# Design review: a nanobody against a DUF1127 domain-containing protein

The target is a DUF1127 domain-containing protein from Rhodobacterales.

Target sequence: MTATRSHSRLDVFLEAGRRFLQQKRADAQEAIARYKVYSATKAELSSLSDRSLRDLGIPRSSIRRLALEAAYGL

Starting nanobody, numbered sequentially along the chain: QVQLVESGGGLVQAGGSLRLSCAASGYTSEINISGWFRQAPGKEREGVAAMIIGSGRLLYADSVKGRFTISRDKGKNTVYLQMDSLKPEDTATYYCAAIARGEDLIVRFQWGQGTQVTVSS

Predicted complex (target, then binder):
Amino acid sequence: MTATRSHSRLDVFLEAGRRFLQQKRADAQEAIARYKVYSATKAELSSLSDRSLRDLGIPRSSIRRLALEAAYGL
Amino acid sequence: QVQLVESGGGLVQAGGSLRLSCAASGYTSEINISGWFRQAPGKEREGVAAMIIGSGRLLYADSVKGRFTISRDKGKNTVYLQMDSLKPEDTATYYCAAIARGEDLIVRFQWGQGTQVTVSS
């Protein structure tokens, strides 16, 4: 056994587990942020007057789609 | 926390052009939608043009299609409205608006203070 192989299988396993949990936490945080953008954008578009929506060619039925585009880049 | 400042308004002859600017400042982390509205005295405020930043989708009122162009400068957090072939009926106060998330992570709809555009015949 050489001293140059200092990574045990336990050390490698624990490091992989740590990276996995950190990535899942970051993914969840981004998803929450995107949903908050979607939800707030939808609310703000819904608060526009019928005149403003009509002028921009936005039926109230497409507000959800536009909010998804704003939040998720669809 | 987003602050919007319009500029570029003024008096112009019919058929002329103006370019409005809307500079967003403050500690913004993200602009999601930006646009322009206008209001003439005694009339309802009406939508003119909008840009969905994430998708790049552009929206225009029928009365300005082909004459007005909305655009933005990503590097300066600035939105423009190029107004060509202006008509007296385009006379109004023009307001910049945005749906943006500030540094406090709260998404808000914000209005600028407005800039006057007057088109004489």

Every structure here, and every gain, loss or tie in binding, is a computational estimate rather than a measurement.

## Trial 1: Glu30Leu

Glu30, in the binder's CDR1, forms a salt bridge with target Arg34. Checked in silico, Glu30Leu looks like a downgrade from the starting design, which is the first reference.

The variant has no reliable pose from which to read contacts. Leucine cannot pair with a positive charge, so losing the salt bridge is the likely cost.

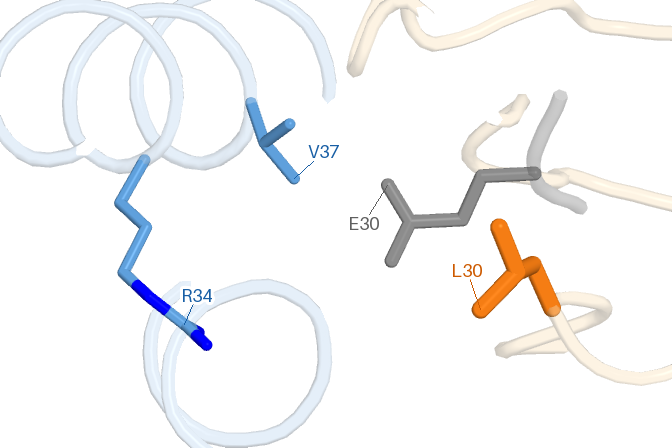
Glu30Leu beside target Arg34 and Val37, with the old side chain in gray, the new one in orange and target residues in blue. Here and below, any dashes link polar atoms that lie close in one sampled model; a bond that most other predictions lack is treated as absent in the text.

## Trial 2: Val107Ala

Val107, in CDR3, rests against Val37 and Ala40 on a target helix. With Val107Ala, predicted binding deteriorates relative to the reference.

The modelled complex is uncertain. Alanine lacks valine's two methyl branches and probably leaves this small nonpolar patch poorly covered.

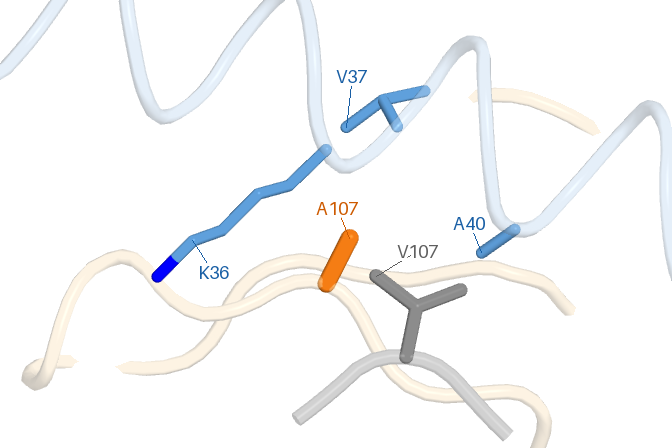
Val107Ala with target Lys36, Val37 and Ala40.

## Trial 3: Arg57His

The substitution is Arg57His, in CDR2, where arginine lies against target Glu69 and forms a salt bridge with it, close to the like charge of target Arg65. The predicted outcome for binding is a decline.

No dependable pose emerges. Histidine is shorter and mostly neutral, which suggests that the link to Glu69 is worth more than any relief from repulsion by Arg65.

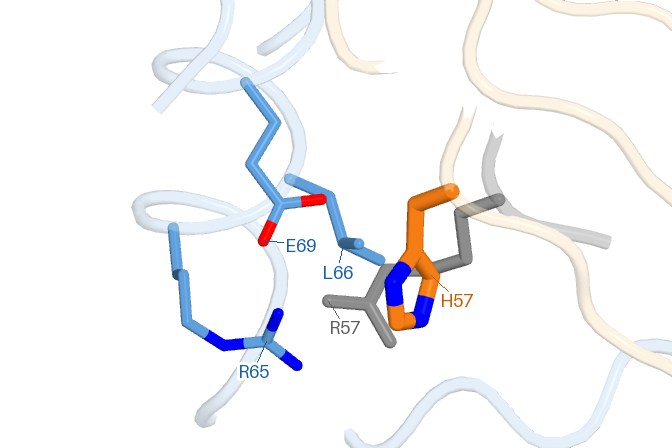
Arg57His with target Arg65, Leu66 and Glu69.

## Trial 4: Arg101Asp

Arg101, in CDR3, sits near another positive side chain, target Arg34. If Arg101Asp goes ahead, the reference is expected to remain the better binder.

The variant cannot be placed with confidence. Reversing the charge might seem to turn repulsion into attraction, so the known contacts do not explain the result. A nearby like charge is not enough evidence that a residue needs replacing.

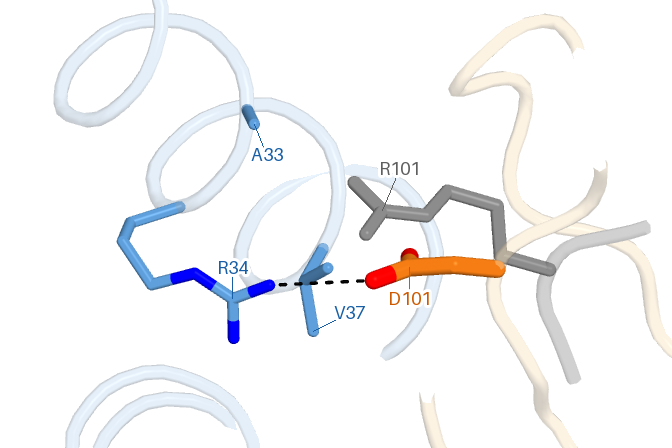
Arg101Asp with target Ala33, Arg34 and Val37.

## Trial 5: Phe109Met

Phe109, in CDR3, packs against target Glu44 and Leu48. When Phe109Met goes into the binder, predicted affinity rises, and this variant becomes the reference.

Met109 keeps both contacts and adds a backbone hydrogen bond to target Glu44. Elsewhere, the binder's own Glu44, a framework residue, now touches target Arg51. A flexible nonpolar chain may fit here better than a rigid ring, letting the binder settle into hydrogen-bonding position.

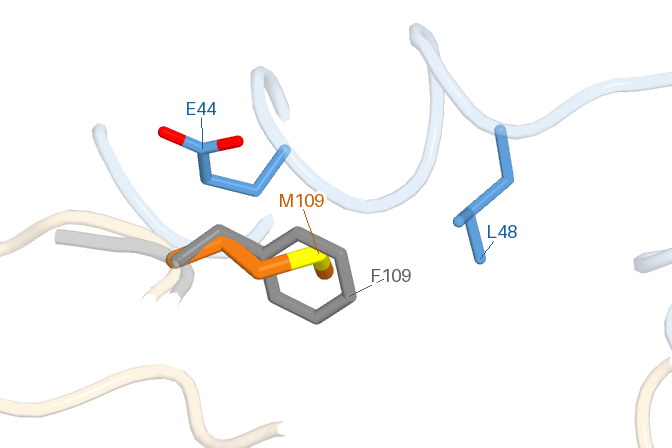
Phe109Met with target Glu44 and Leu48.

## Trial 6: Val107Trp

This trial puts the largest side chain in place of the CDR3 valine that covers target Val37 and Ala40. The Val107Trp mutant is predicted to bind far less avidly than the reference.

Its pose is unresolved, but the indole ring is probably too bulky to lie against the helix. Together with the alanine result, this points to a narrow size preference.

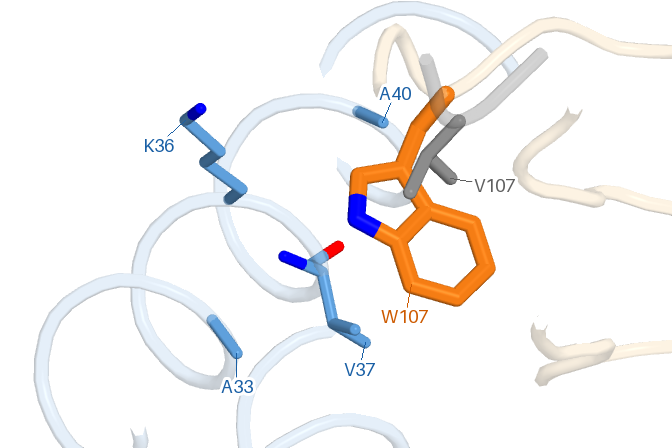
Val107Trp with target Ala33, Lys36, Val37 and Ala40.

## Trial 7: Val107Leu

Val107Leu adds just one carbon to the same contact with target Val37 and Ala40. In silico, it looks like a step down from the reference.

Leu107 still touches Val37 but no longer Ala40. Binder Asn32 also trades its packing on Val37 for a hydrogen bond to target Thr41. Valine's compact shape, branched close to the backbone, seems to cover this patch better than either smaller or larger side chains.

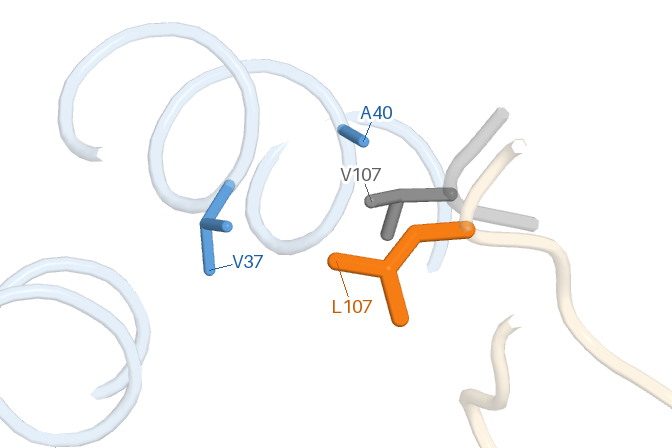
Val107Leu with target Val37 and Ala40.

## Trial 8: Leu59Gly

Leu59, in CDR2, makes a hydrophobic contact with Ile58 in a target loop. With Leu59Gly, computed binding deteriorates sharply against the reference.

There is no trustworthy structure for the variant. Glycine removes the side chain that meets Ile58 and may also loosen the binder's backbone, and either could contribute.

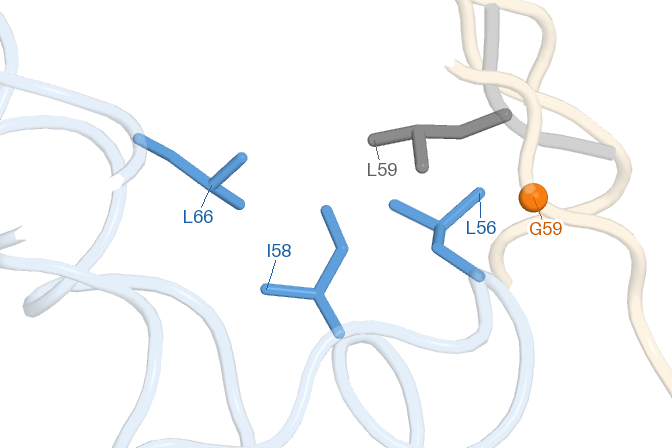
Leu59Gly with target Leu56, Ile58 and Leu66.

## Trial 9: Ile99Met

The substitution is Ile99Met, in CDR3, where the reference's isoleucine packs against target Thr41, Glu44 and Leu45. The result is a decline in predicted binding.

Met99 keeps target Glu44 and Leu45 but loses Thr41. In the binder's framework, Phe37 loses contact with target Leu48 and Ala61 with target Asp55, although binder Glu44 gains a salt bridge to target Arg51. The unbranched chain appears to shift how the binder sits, and the new charge pair does not seem to repay the lost packing.

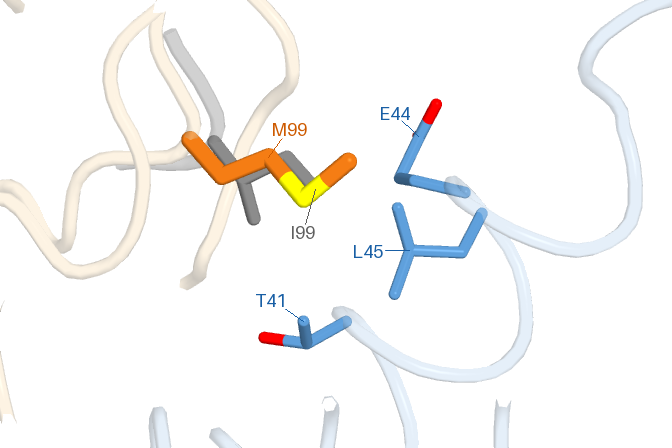
Ile99Met with target Thr41, Glu44 and Leu45.

## Trial 10: Ile52Leu

Ile52, in CDR2, lies against target Glu69 and Ala70. If Ile52Leu is adopted, the reference is predicted to be by far the better binder.

The model gives no firm placement for this variant. The two residues are isomers with similar hydrophobicity, so shape is the likely issue. Moving the branch one carbon outward may spoil the fit against the helix or within CDR2.

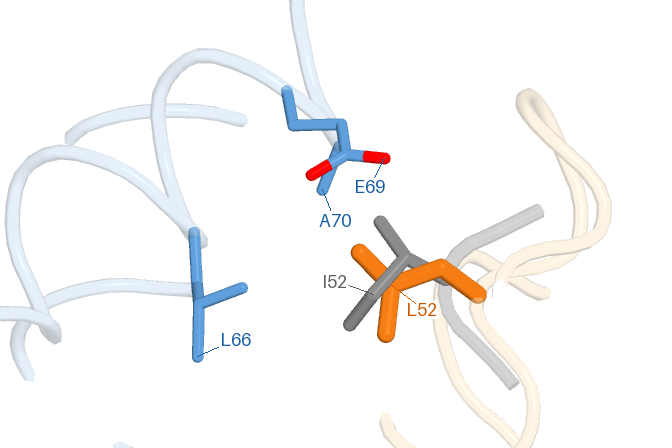
Ile52Leu with target Leu66, Glu69 and Ala70.

## Trial 11: Met109Asn

Met109 packs against target Glu44 and Leu48 and makes a backbone hydrogen bond to that glutamate. When Met109Asn is introduced, predicted affinity falls steeply.

The variant's own pose is uncertain. Asparagine is short and polar, and probably cannot replace the nonpolar contact that both methionine and phenylalanine make with Leu48.

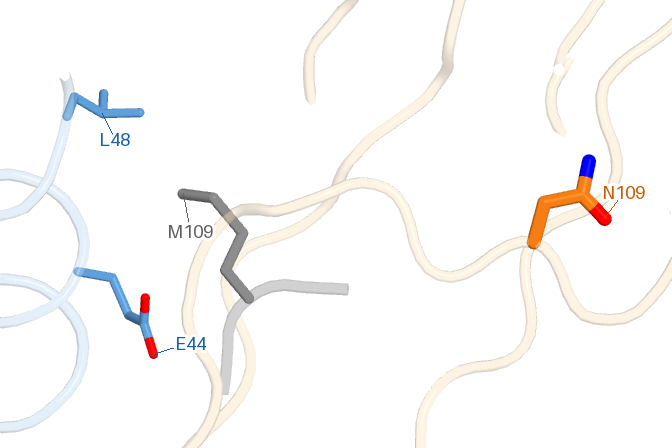
Met109Asn laid onto the earlier design's pose, with target Glu44 and Leu48.

## Trial 12: Ile99Leu

This trial swaps the CDR3 isoleucine that touches target Thr41, Glu44 and Leu45 for its isomer. The Ile99Leu mutant is expected to bind much less avidly than the reference.

No reliable complex is obtained. Leucine and methionine both lack isoleucine's branch at the beta carbon, which may be what fills the space beside Thr41. The contacts do not show why leucine fares so poorly.

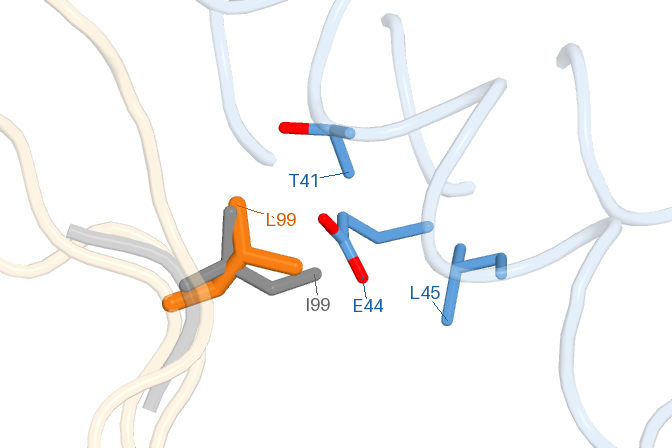
Ile99Leu with target Thr41, Glu44 and Leu45.

## Trial 13: Ile99Glu

Ile99Glu places a negative charge where isoleucine meets target Thr41, Glu44 and Leu45. Checked computationally, it looks like a major downgrade.

The pose is again in doubt. Besides lacking the beta branch, glutamate would probably bury a carboxylate beside nonpolar Leu45 and near the like charge of target Glu44.

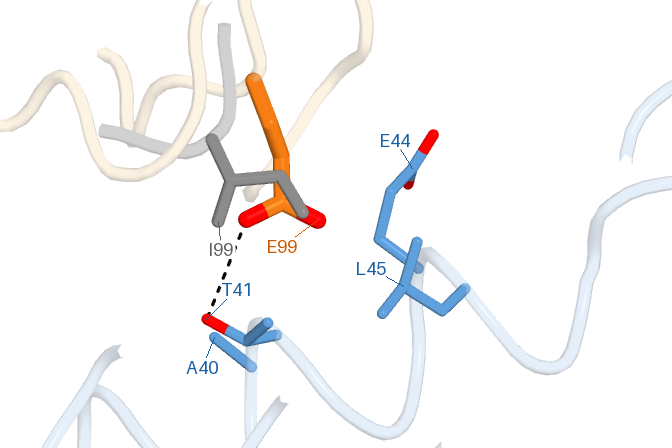
Ile99Glu with target Ala40, Thr41, Glu44 and Leu45.

## Trial 14: Met109Tyr

Met109Tyr puts an aromatic ring where methionine contacts target Glu44 and Leu48 and forms its backbone hydrogen bond. Modelled binding deteriorates greatly relative to the reference.

The variant has no well-supported pose. Phenylalanine already ranks below methionine here, and tyrosine probably shares its rigid bulk while adding a hydroxyl that may be hard to accommodate.

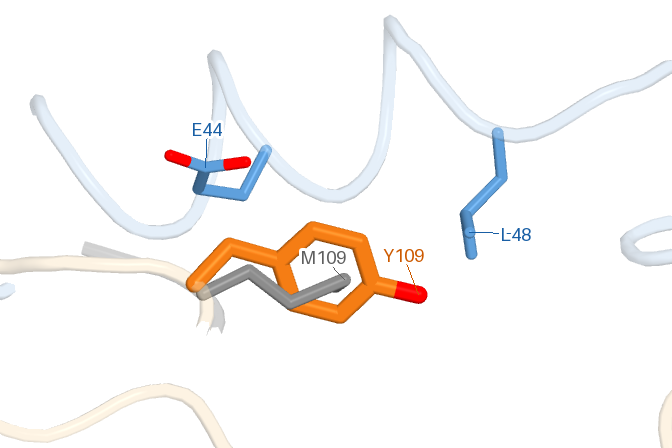
Met109Tyr laid onto the earlier design's pose, with target Glu44 and Leu48.

## Trial 15: Gly54Ala

The substitution is Gly54Ala, in CDR2, where glycine only grazes target Glu69, Ala70 and Gly73. The predicted outcome for binding is an improvement, and Phe109Met + Gly54Ala becomes the reference.

Ala54 makes the same faint contacts, so they do not account for the gain. Alanine may restrict the loop's flexibility and steady its neighbors Ile52, Ser55 and Arg57, which all engage target Glu69.

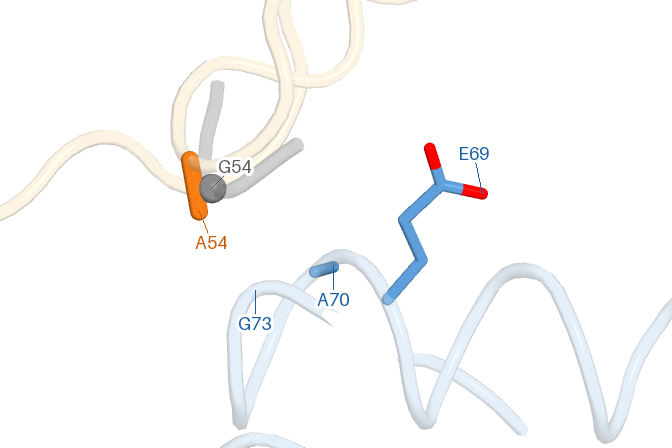
Gly54Ala with target Glu69, Ala70 and Gly73.

## Trial 16: Asn32Leu

Asn32, in CDR1, is a polar residue resting on nonpolar target Val37. If Asn32Leu goes ahead, the reference is predicted to be outperformed, so the substitution is carried forward.

Leu32 keeps Val37 and also reaches target Ala70, while binder Arg101 gains a contact with Val37. Leucine probably suits this hydrophobic spot better than an amide does, bridging helical segments far apart in the target's sequence.

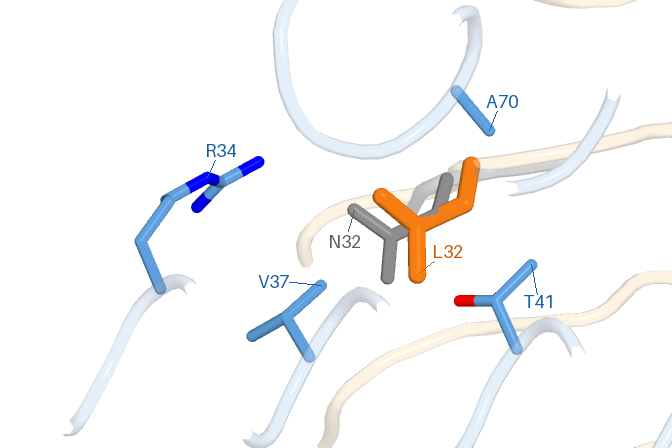
Asn32Leu with target Arg34, Val37, Thr41 and Ala70.

## The overall best design

The best design is Asn32Leu + Gly54Ala + Phe109Met. It is predicted to bind far better than the starting nanobody, and its interface is modelled with confidence.

Final sequence: QVQLVESGGGLVQAGGSLRLSCAASGYTSEILISGWFRQAPGKEREGVAAMIIASGRLLYADSVKGRFTISRDKGKNTVYLQMDSLKPEDTATYYCAAIARGEDLIVRMQWGQGTQVTVSS

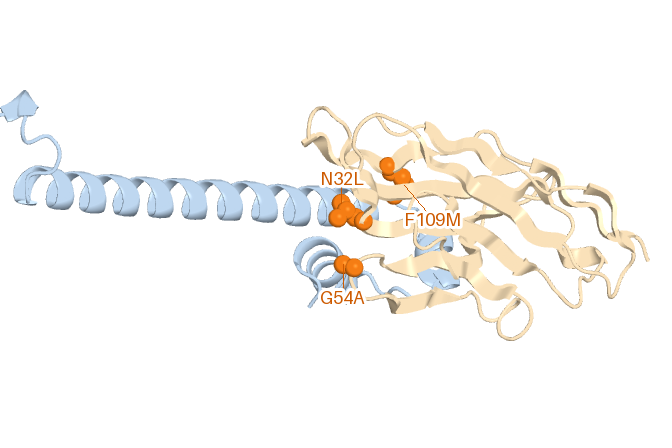
The whole final complex, with the target in pale blue, the binder in pale orange and the side chains that differ from the start as orange spheres.

## What this target wants from a binder

The predictions favor closely fitted nonpolar side chains along the target's helices. In CDR3, that means Val107 on target Val37 and Ala40, Ile99 on target Thr41, Glu44 and Leu45, and flexible Met109 on target Glu44 and Leu48. In CDR1, they favor Leu32 spanning target Val37 and Ala70. In CDR2, they favor Ile52 on target Glu69 and Ala70, Leu59 on target Ile58, and alanine over glycine at position 54.

They also favor keeping the salt bridges from binder Glu30 to target Arg34 and from binder Arg57 to target Glu69. Other modelled contacts remain untested by substitution, including binder Ile33 on target Leu45 and Ala70, and the framework's hold on target Leu48, Arg51, Ser52, Asp55 and Leu56.

The predictions argue against shrinking binder positions 59 or 107, enlarging 107, placing a ring or a short polar residue at 109, and introducing an acid at 99 or 101. Even conservative swaps deserve caution: leucine is predicted to weaken binding wherever it replaces a beta-branched residue, at 52, 99 and 107, so shape appears to matter as much as hydrophobicity.